# Side-chain changes in a nanobody directed at a DUF1476 protein

The target is a DUF1476 domain-containing protein from Hyphomicrobiales, or possibly one domain of it: MTTFDKREEAFEKQFVMDEELKFKAAARRNRLLGLWAAERLGLAGTEADSYARQVVVAEFDEGGDNAVVAKVNGDLAAKGVNPGEEEIRARMDELMAKAVAQVKAGL

The starting binder is a nanobody of 117 residues: DVQLVESGGGVVQPGGSLRLSCVASGYIVRYLIVGWYRQAPGKEREKVAHIDIDDYTEYADSAKGRFTISRDESKNTVYLQMNSLRPEDTAAYYCRAYILSRGEHYWGQGTLVTVSS

The two are predicted to dock like this:
Amino acid sequence: MTTFDKREEAFEKQFVMDEELKFKAAARRNRLLGLWAAERLGLAGTEADSYARQVVVAEFDEGGDNAVVAKVNGDLAAKGVNPGEEEIRARMDELMAKAVAQVKAGL
Amino acid sequence: DVQLVESGGGVVQPGGSLRLSCVASGYIVRYLIVGWYRQAPGKEREKVAHIDIDDYTEYADSAKGRFTISRDESKNTVYLQMNSLRPEDTAAYYCRAYILSRGEHYWGQGTLVTVSS
């Protein structure tokens, strides 16, 4: 192993650690948002987990936060809870901060 | 600078099999949501399958029971195993990746699959 090889390995490890934190936080945020919405939809346990997966599917198929907002807002509106897209986006920002804190704390 | 390169397409007789590969570079495939899509001439592009970060998979009705999506982290690759191929499966097949932490999508250039006698 050369010094260059060790530097490249250290750089790769840091990249993986940084992306892992970001990934865990984003995944945690989506779960937290899904649970928040699922409660208001009357879902619990496995059904709430399934709902959170549907949020990820919408994000993947529809392309990002706009799809998440549209799905959650639309589902809640169908139940007579009309927060509006601006409120959903604000909730997502709040939950991302909580998700980052939880991931850093090892939870 | 994330890139996806598809391979494994070709011409095959009905009932045959092909395995498509989607090799990722510039990002670790473990942290990607990856889907396979196809577009037949004159038709809209449609999702065939996807695999999420927890290896949960989902398939279009047209693919269920015949196609299998999988991930090989050691090769930074996602596969689509296509069995019992039919002429209706003839299409350009595209790999799509989504980076959950960034909200970004990337497409490959596609690989052609032709199922004909």

The site is mostly helical. It presents aromatic side chains (target Phe15, Phe23, Phe60) and small nonpolar ones (Ala26, Ala27, Val56, Val57) among acids (Glu19, Glu20, Glu59, Asp61, Asp65) and bases (Lys22, Arg29, Arg53), with a loop at Gly63 and Gly64. Residues are numbered sequentially along each chain, not by an antibody scheme.

Every structure here, and every gain, loss or tie, is a computational estimate rather than a measurement. Each round makes one change to the incumbent, the best binder so far, and only a change that improves on it is kept.

Round 1. Changing Ser101 to Glu in CDR3 lowers the predicted affinity. The serine rests against target Lys22, and with glutamate the complex can no longer be modelled reliably. An acid might seem a good partner for lysine, but the longer side chain may not fit, and target Glu19 is also near.

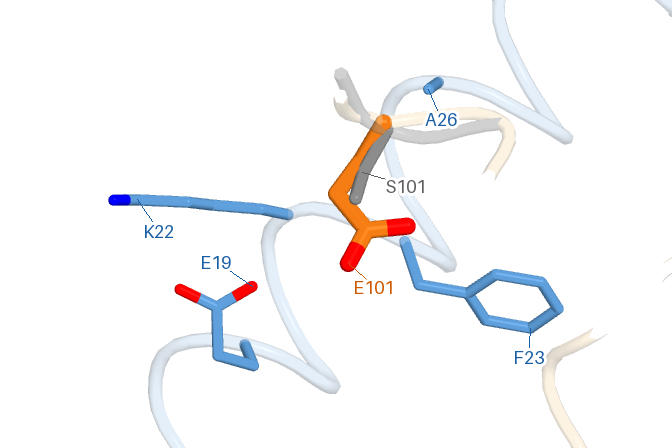
Ser101 to Glu beside target Glu19, Lys22, Phe23 and Ala26, with the old side chain gray, the new one orange and target residues blue. Here and below, any dashes link polar atoms that lie close in one sampled model; the description keeps to bonds found in a majority of the models.

Round 2. Tyr98 to Gly, also in CDR3, looks like a downgrade in the calculation. The tyrosine hydrogen-bonds to target Glu59 and lies against both Glu59 and Phe60. Glycine offers neither ring nor hydroxyl and may loosen the loop, which would explain why no dependable binding mode emerges.

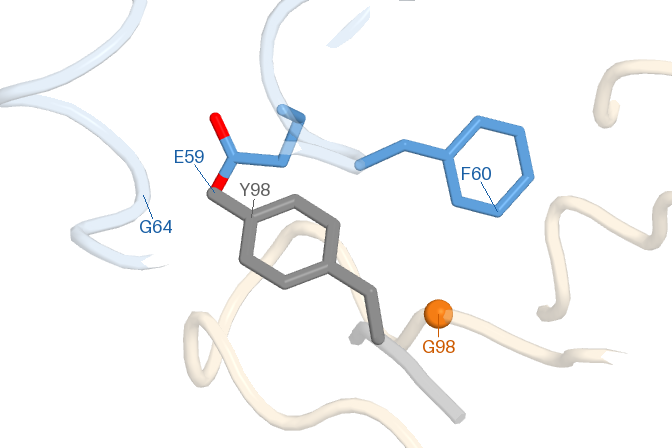
Tyr98 to Gly, with target Glu59, Phe60 and Gly64.

Round 3. Once Arg102 is changed to Asp, the modelled interaction weakens. This CDR3 arginine forms a salt bridge with target Glu19, whereas the variant has no well-defined placement. Reversing the charge probably turns attraction into repulsion.

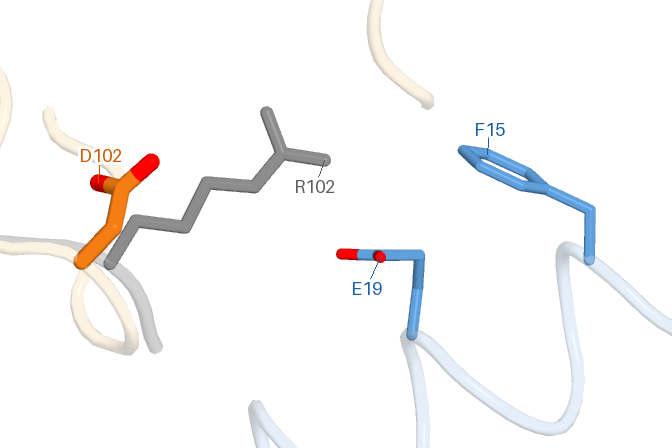
Arg102 to Asp, with target Phe15 and Glu19.

Round 4. The change Arg96 to Tyr is predicted to destabilize binding. From the base of CDR3, arginine hydrogen-bonds to the backbone of target Phe60. A rigid, neutral ring is probably a poor substitute for that flexible donor, and the variant's position on the target is uncertain.

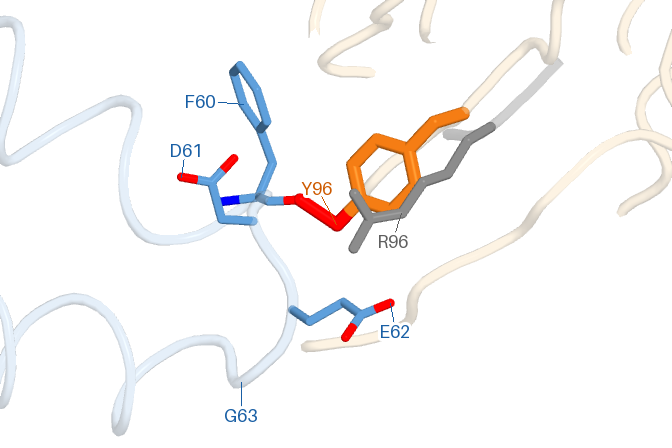
Arg96 to Tyr, with target Phe60, Asp61, Glu62 and Gly63.

Round 5. The expected effect of Ile99 to Val is that binding gets neither stronger nor weaker. Neither side chain keeps steady contact with the target from this CDR3 position, so losing a methyl group seems to matter little. Binder His105 gains a hydrogen bond to the backbone of target Phe60, without overall benefit, and Ile99 stays.

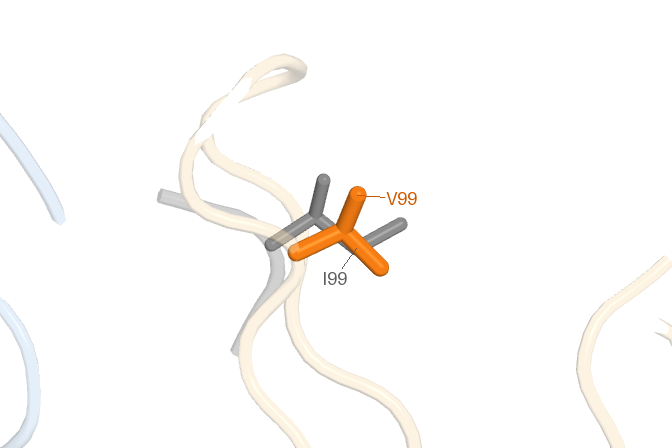
Ile99 to Val, with no target residue close enough to be drawn.

Round 6. For Gly35 to Ala, the computed verdict is worse. This CDR1 glycine only grazes target Phe60, yet adding a methyl group leaves no trustworthy model of the complex. The absence of a side chain may be what gives the ring room.

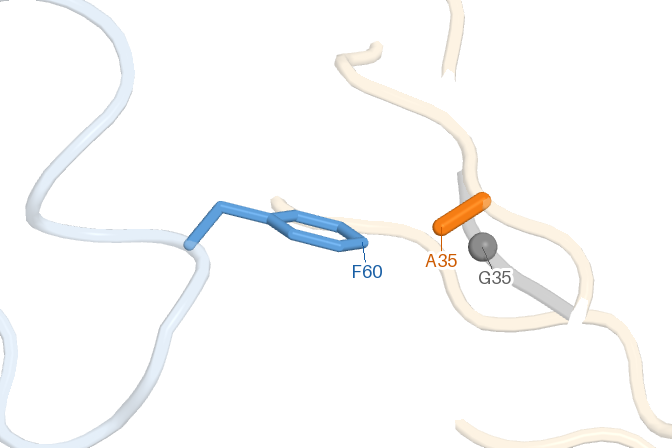
Gly35 to Ala, with target Phe60.

Round 7. Changing Leu100 to His reduces the predicted affinity. The CDR3 leucine covers target Ala26 and Ala27, whose short side chains leave a shallow nonpolar patch. A polar imidazole probably suits that patch less well, and the variant finds no convincing fit.

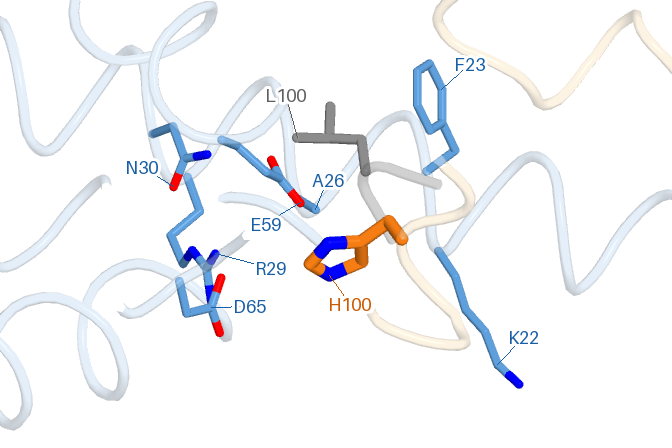
Leu100 to His, with target residues including Lys22, Phe23, Ala26 and Arg29.

Round 8. When modelled, Ser101 to Leu comes out as a downgrade. In place of serine's contact with target Lys22, there is again no reliable complex. Since an acidic and a hydrophobic replacement both lose, their larger size is the simplest shared explanation.

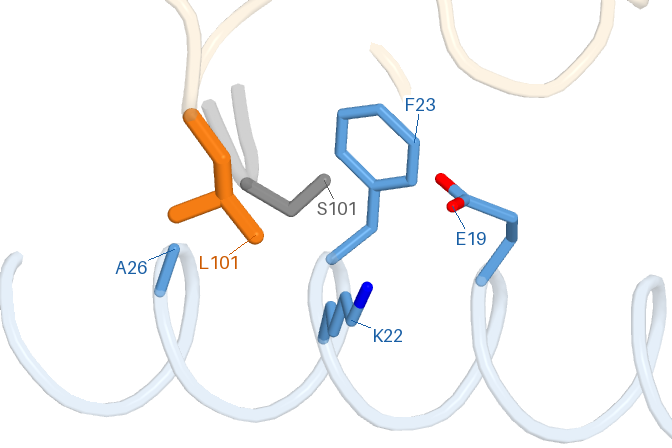
Ser101 to Leu, with target Glu19, Lys22, Phe23 and Ala26.

Round 9. With Val34 changed to Leu in CDR1, the predicted interaction weakens. Valine has only marginal contact with target Phe60, so the contacts do not explain why the variant's placement becomes uncertain. Leucine may disturb the nanobody's own packing.

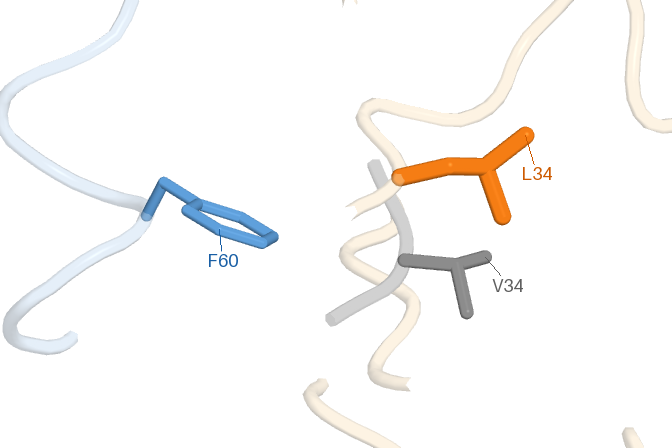
Val34 to Leu, with target Phe60.

Round 10. Asp54 to Lys, in CDR2, is computed to be destabilizing for binding. The aspartate just brushes target Arg53, which forms a salt bridge with binder Asp52. A positive charge here plausibly repels that arginine, and no clear binding mode is found.

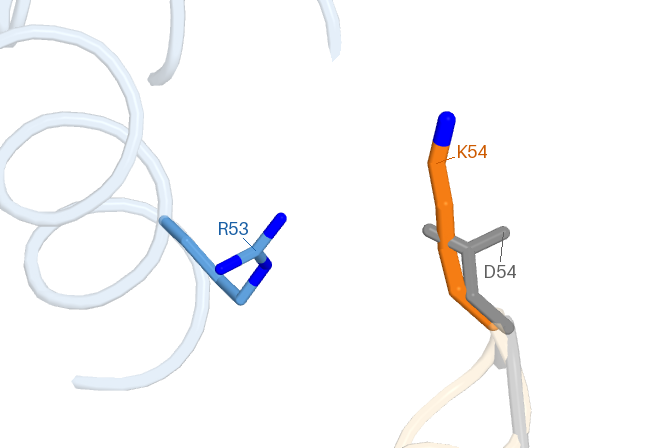
Asp54 to Lys, with target Arg53.

Round 11. The predicted effect of Gly103 to Lys is stronger binding. Glycine makes no lasting target contact, but lysine reaches from CDR3 to form salt bridges with target Glu59 and Asp65. These appear to outweigh the like charge of nearby target Arg29. Elsewhere, binder Tyr31 gains a hydrogen bond to target Glu20 and binder Tyr98 gains one to the backbone of target Gly64, while binder Tyr27 leaves target Phe15. This variant becomes the incumbent.

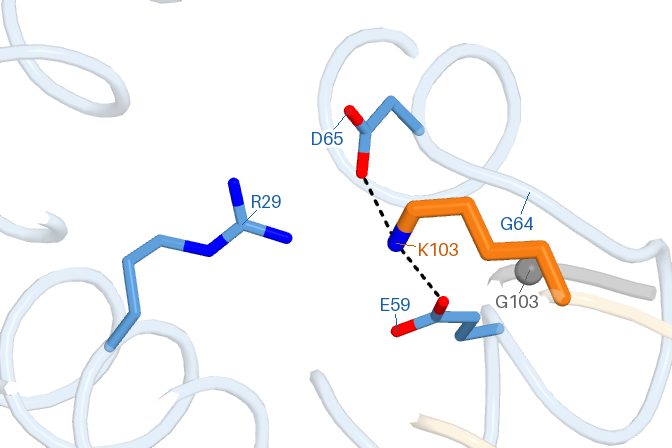
Gly103 to Lys, with target Arg29, Glu59, Gly64 and Asp65.

Round 12. For Tyr31 to His, the computed verdict is better. The CDR1 tyrosine lies against target Glu20 and Phe23 and hydrogen-bonds to the glutamate. Histidine keeps only the Phe23 contact in this model, and binder Tyr27 loses its hydrogen bond to target Glu19. The contacts therefore do not account for the gain, though a smaller ring may sit more easily. His31 joins Lys103 in the incumbent.

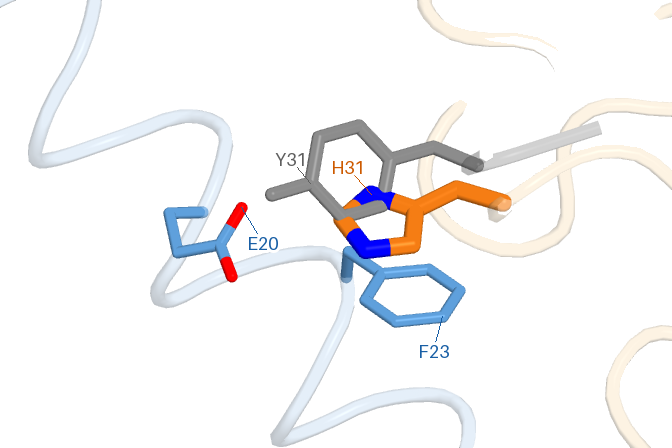
Tyr31 to His, with target Glu20 and Phe23.

Round 13. Changing His50 to Asn sharply lowers the predicted affinity. The CDR2 histidine packs against target Val57 and Phe60, both of which asparagine scarcely reaches. Binder Lys103 also shifts its packing from target Gly64 to Glu59. Asparagine can mimic some of histidine's hydrogen bonding, but the ring's broad face seems to be what counts here.

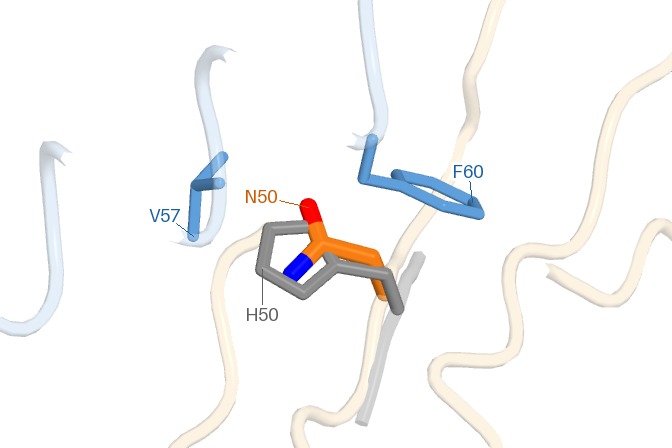
His50 to Asn, with target Val57 and Phe60.

Round 14. Val34 to Leu, now modelled on the current incumbent, looks like a severe downgrade. This time the complex is defined, and leucine skims target Phe60 just as valine does. With no contact difference to explain the loss, an effect within the nanobody remains a plausible inference.

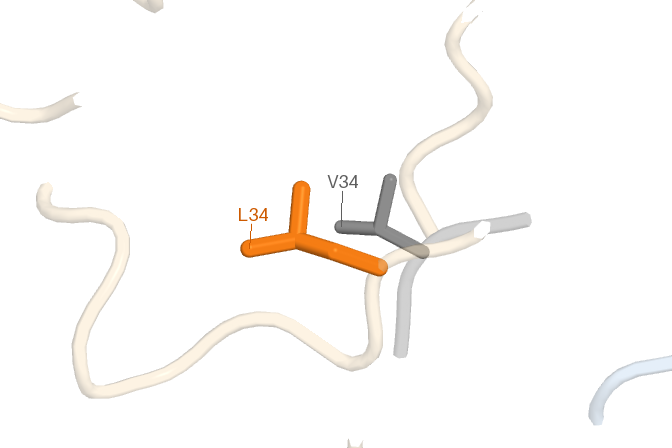
Val34 to Leu, with no target residue near enough to appear.

Round 15. Once Tyr98 is changed to Asn, the modelled interaction weakens greatly. The tyrosine now hydrogen-bonds to target Glu59 and the Gly64 backbone while packing against Glu59 and Phe60. Asparagine, like glycine, yields no credible complex, suggesting that a polar group needs the ring's reach and surface to serve here.

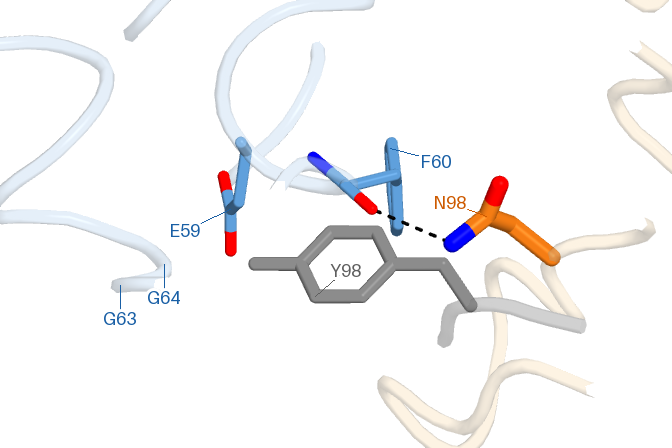
Tyr98 to Asn, with target Glu59, Phe60, Gly63 and Gly64.

Round 16. The change Ile33 to Tyr is predicted to be strongly destabilizing. This CDR1 isoleucine sits against target Phe60, as do binder Tyr37, His50 and Tyr98. Another large ring probably overcrowds the space, and the variant cannot be placed with confidence.

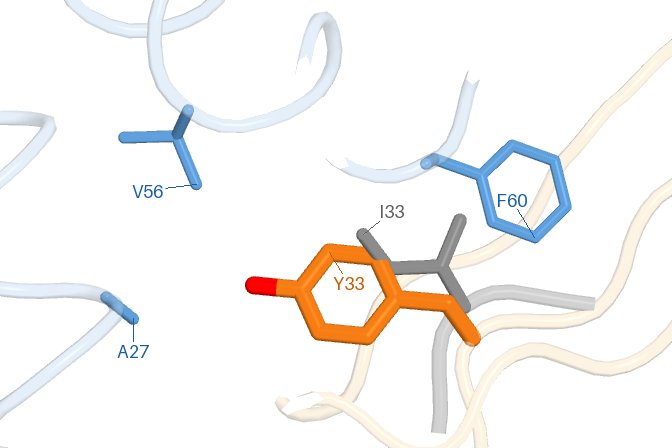
Ile33 to Tyr, with target Ala27, Val56 and Phe60.

Round 17. The expected effect of Ile53 to Phe, in CDR2, is tighter binding. Isoleucine touches target Phe23, and phenylalanine keeps that contact while extending to target Ala27 and Val56. Here a larger ring apparently has nonpolar surface left to cover, and the change is kept.

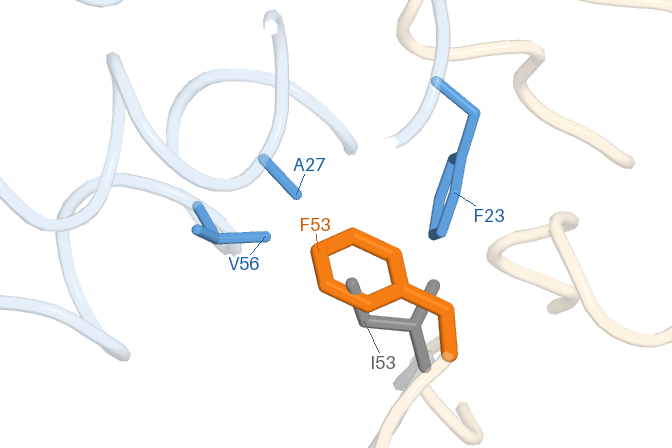
Ile53 to Phe, with target Phe23, Ala27 and Val56.

The best design overall carries Tyr31 to His, Ile53 to Phe and Gly103 to Lys: DVQLVESGGGVVQPGGSLRLSCVASGYIVRHLIVGWYRQAPGKEREKVAHIDFDDYTEYADSAKGRFTISRDESKNTVYLQMNSLRPEDTAAYYCRAYILSRKEHYWGQGTLVTVSS

It is predicted to bind far better than the starting nanobody, with a confidently modelled interface. In this model, binder His31 does hydrogen-bond to target Glu20, binder Tyr56 rests on target Arg53, and binder His105 hydrogen-bonds to the backbone of target Phe60.

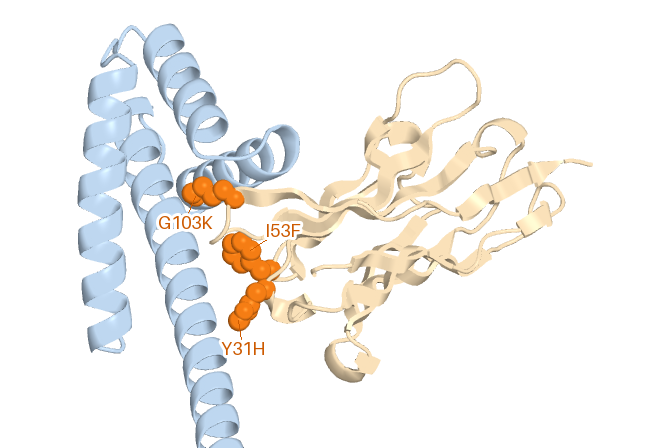
The whole final complex, with the target pale blue, the binder pale orange and side chains that differ from the start as orange spheres.

The predictions favor a binder that closely surrounds target Phe60, using Ile33, rings at 50 and 98, and a backbone hydrogen bond from Arg96. Framework Tyr37 also contacts that ring, though it is never varied. The nonpolar surface around target Phe23, Ala26, Ala27 and Val56 is best served by the binder's Phe53 and Leu100, with histidine preferred to tyrosine at 31.

The predictions also favor positive side chains opposite the target's acids: binder Arg102 for Glu19, and binder Lys103 for Glu59 and Asp65. The untested framework Lys47 pairs similarly with target Asp61. Near target Arg53, aspartate is preferred to lysine at binder position 54. The changes to avoid are added bulk at binder positions 33, 34, 35 and 101, loss of the rings at 50 and 98, tyrosine at 96, histidine at 100, and charge reversal at 54 or 102.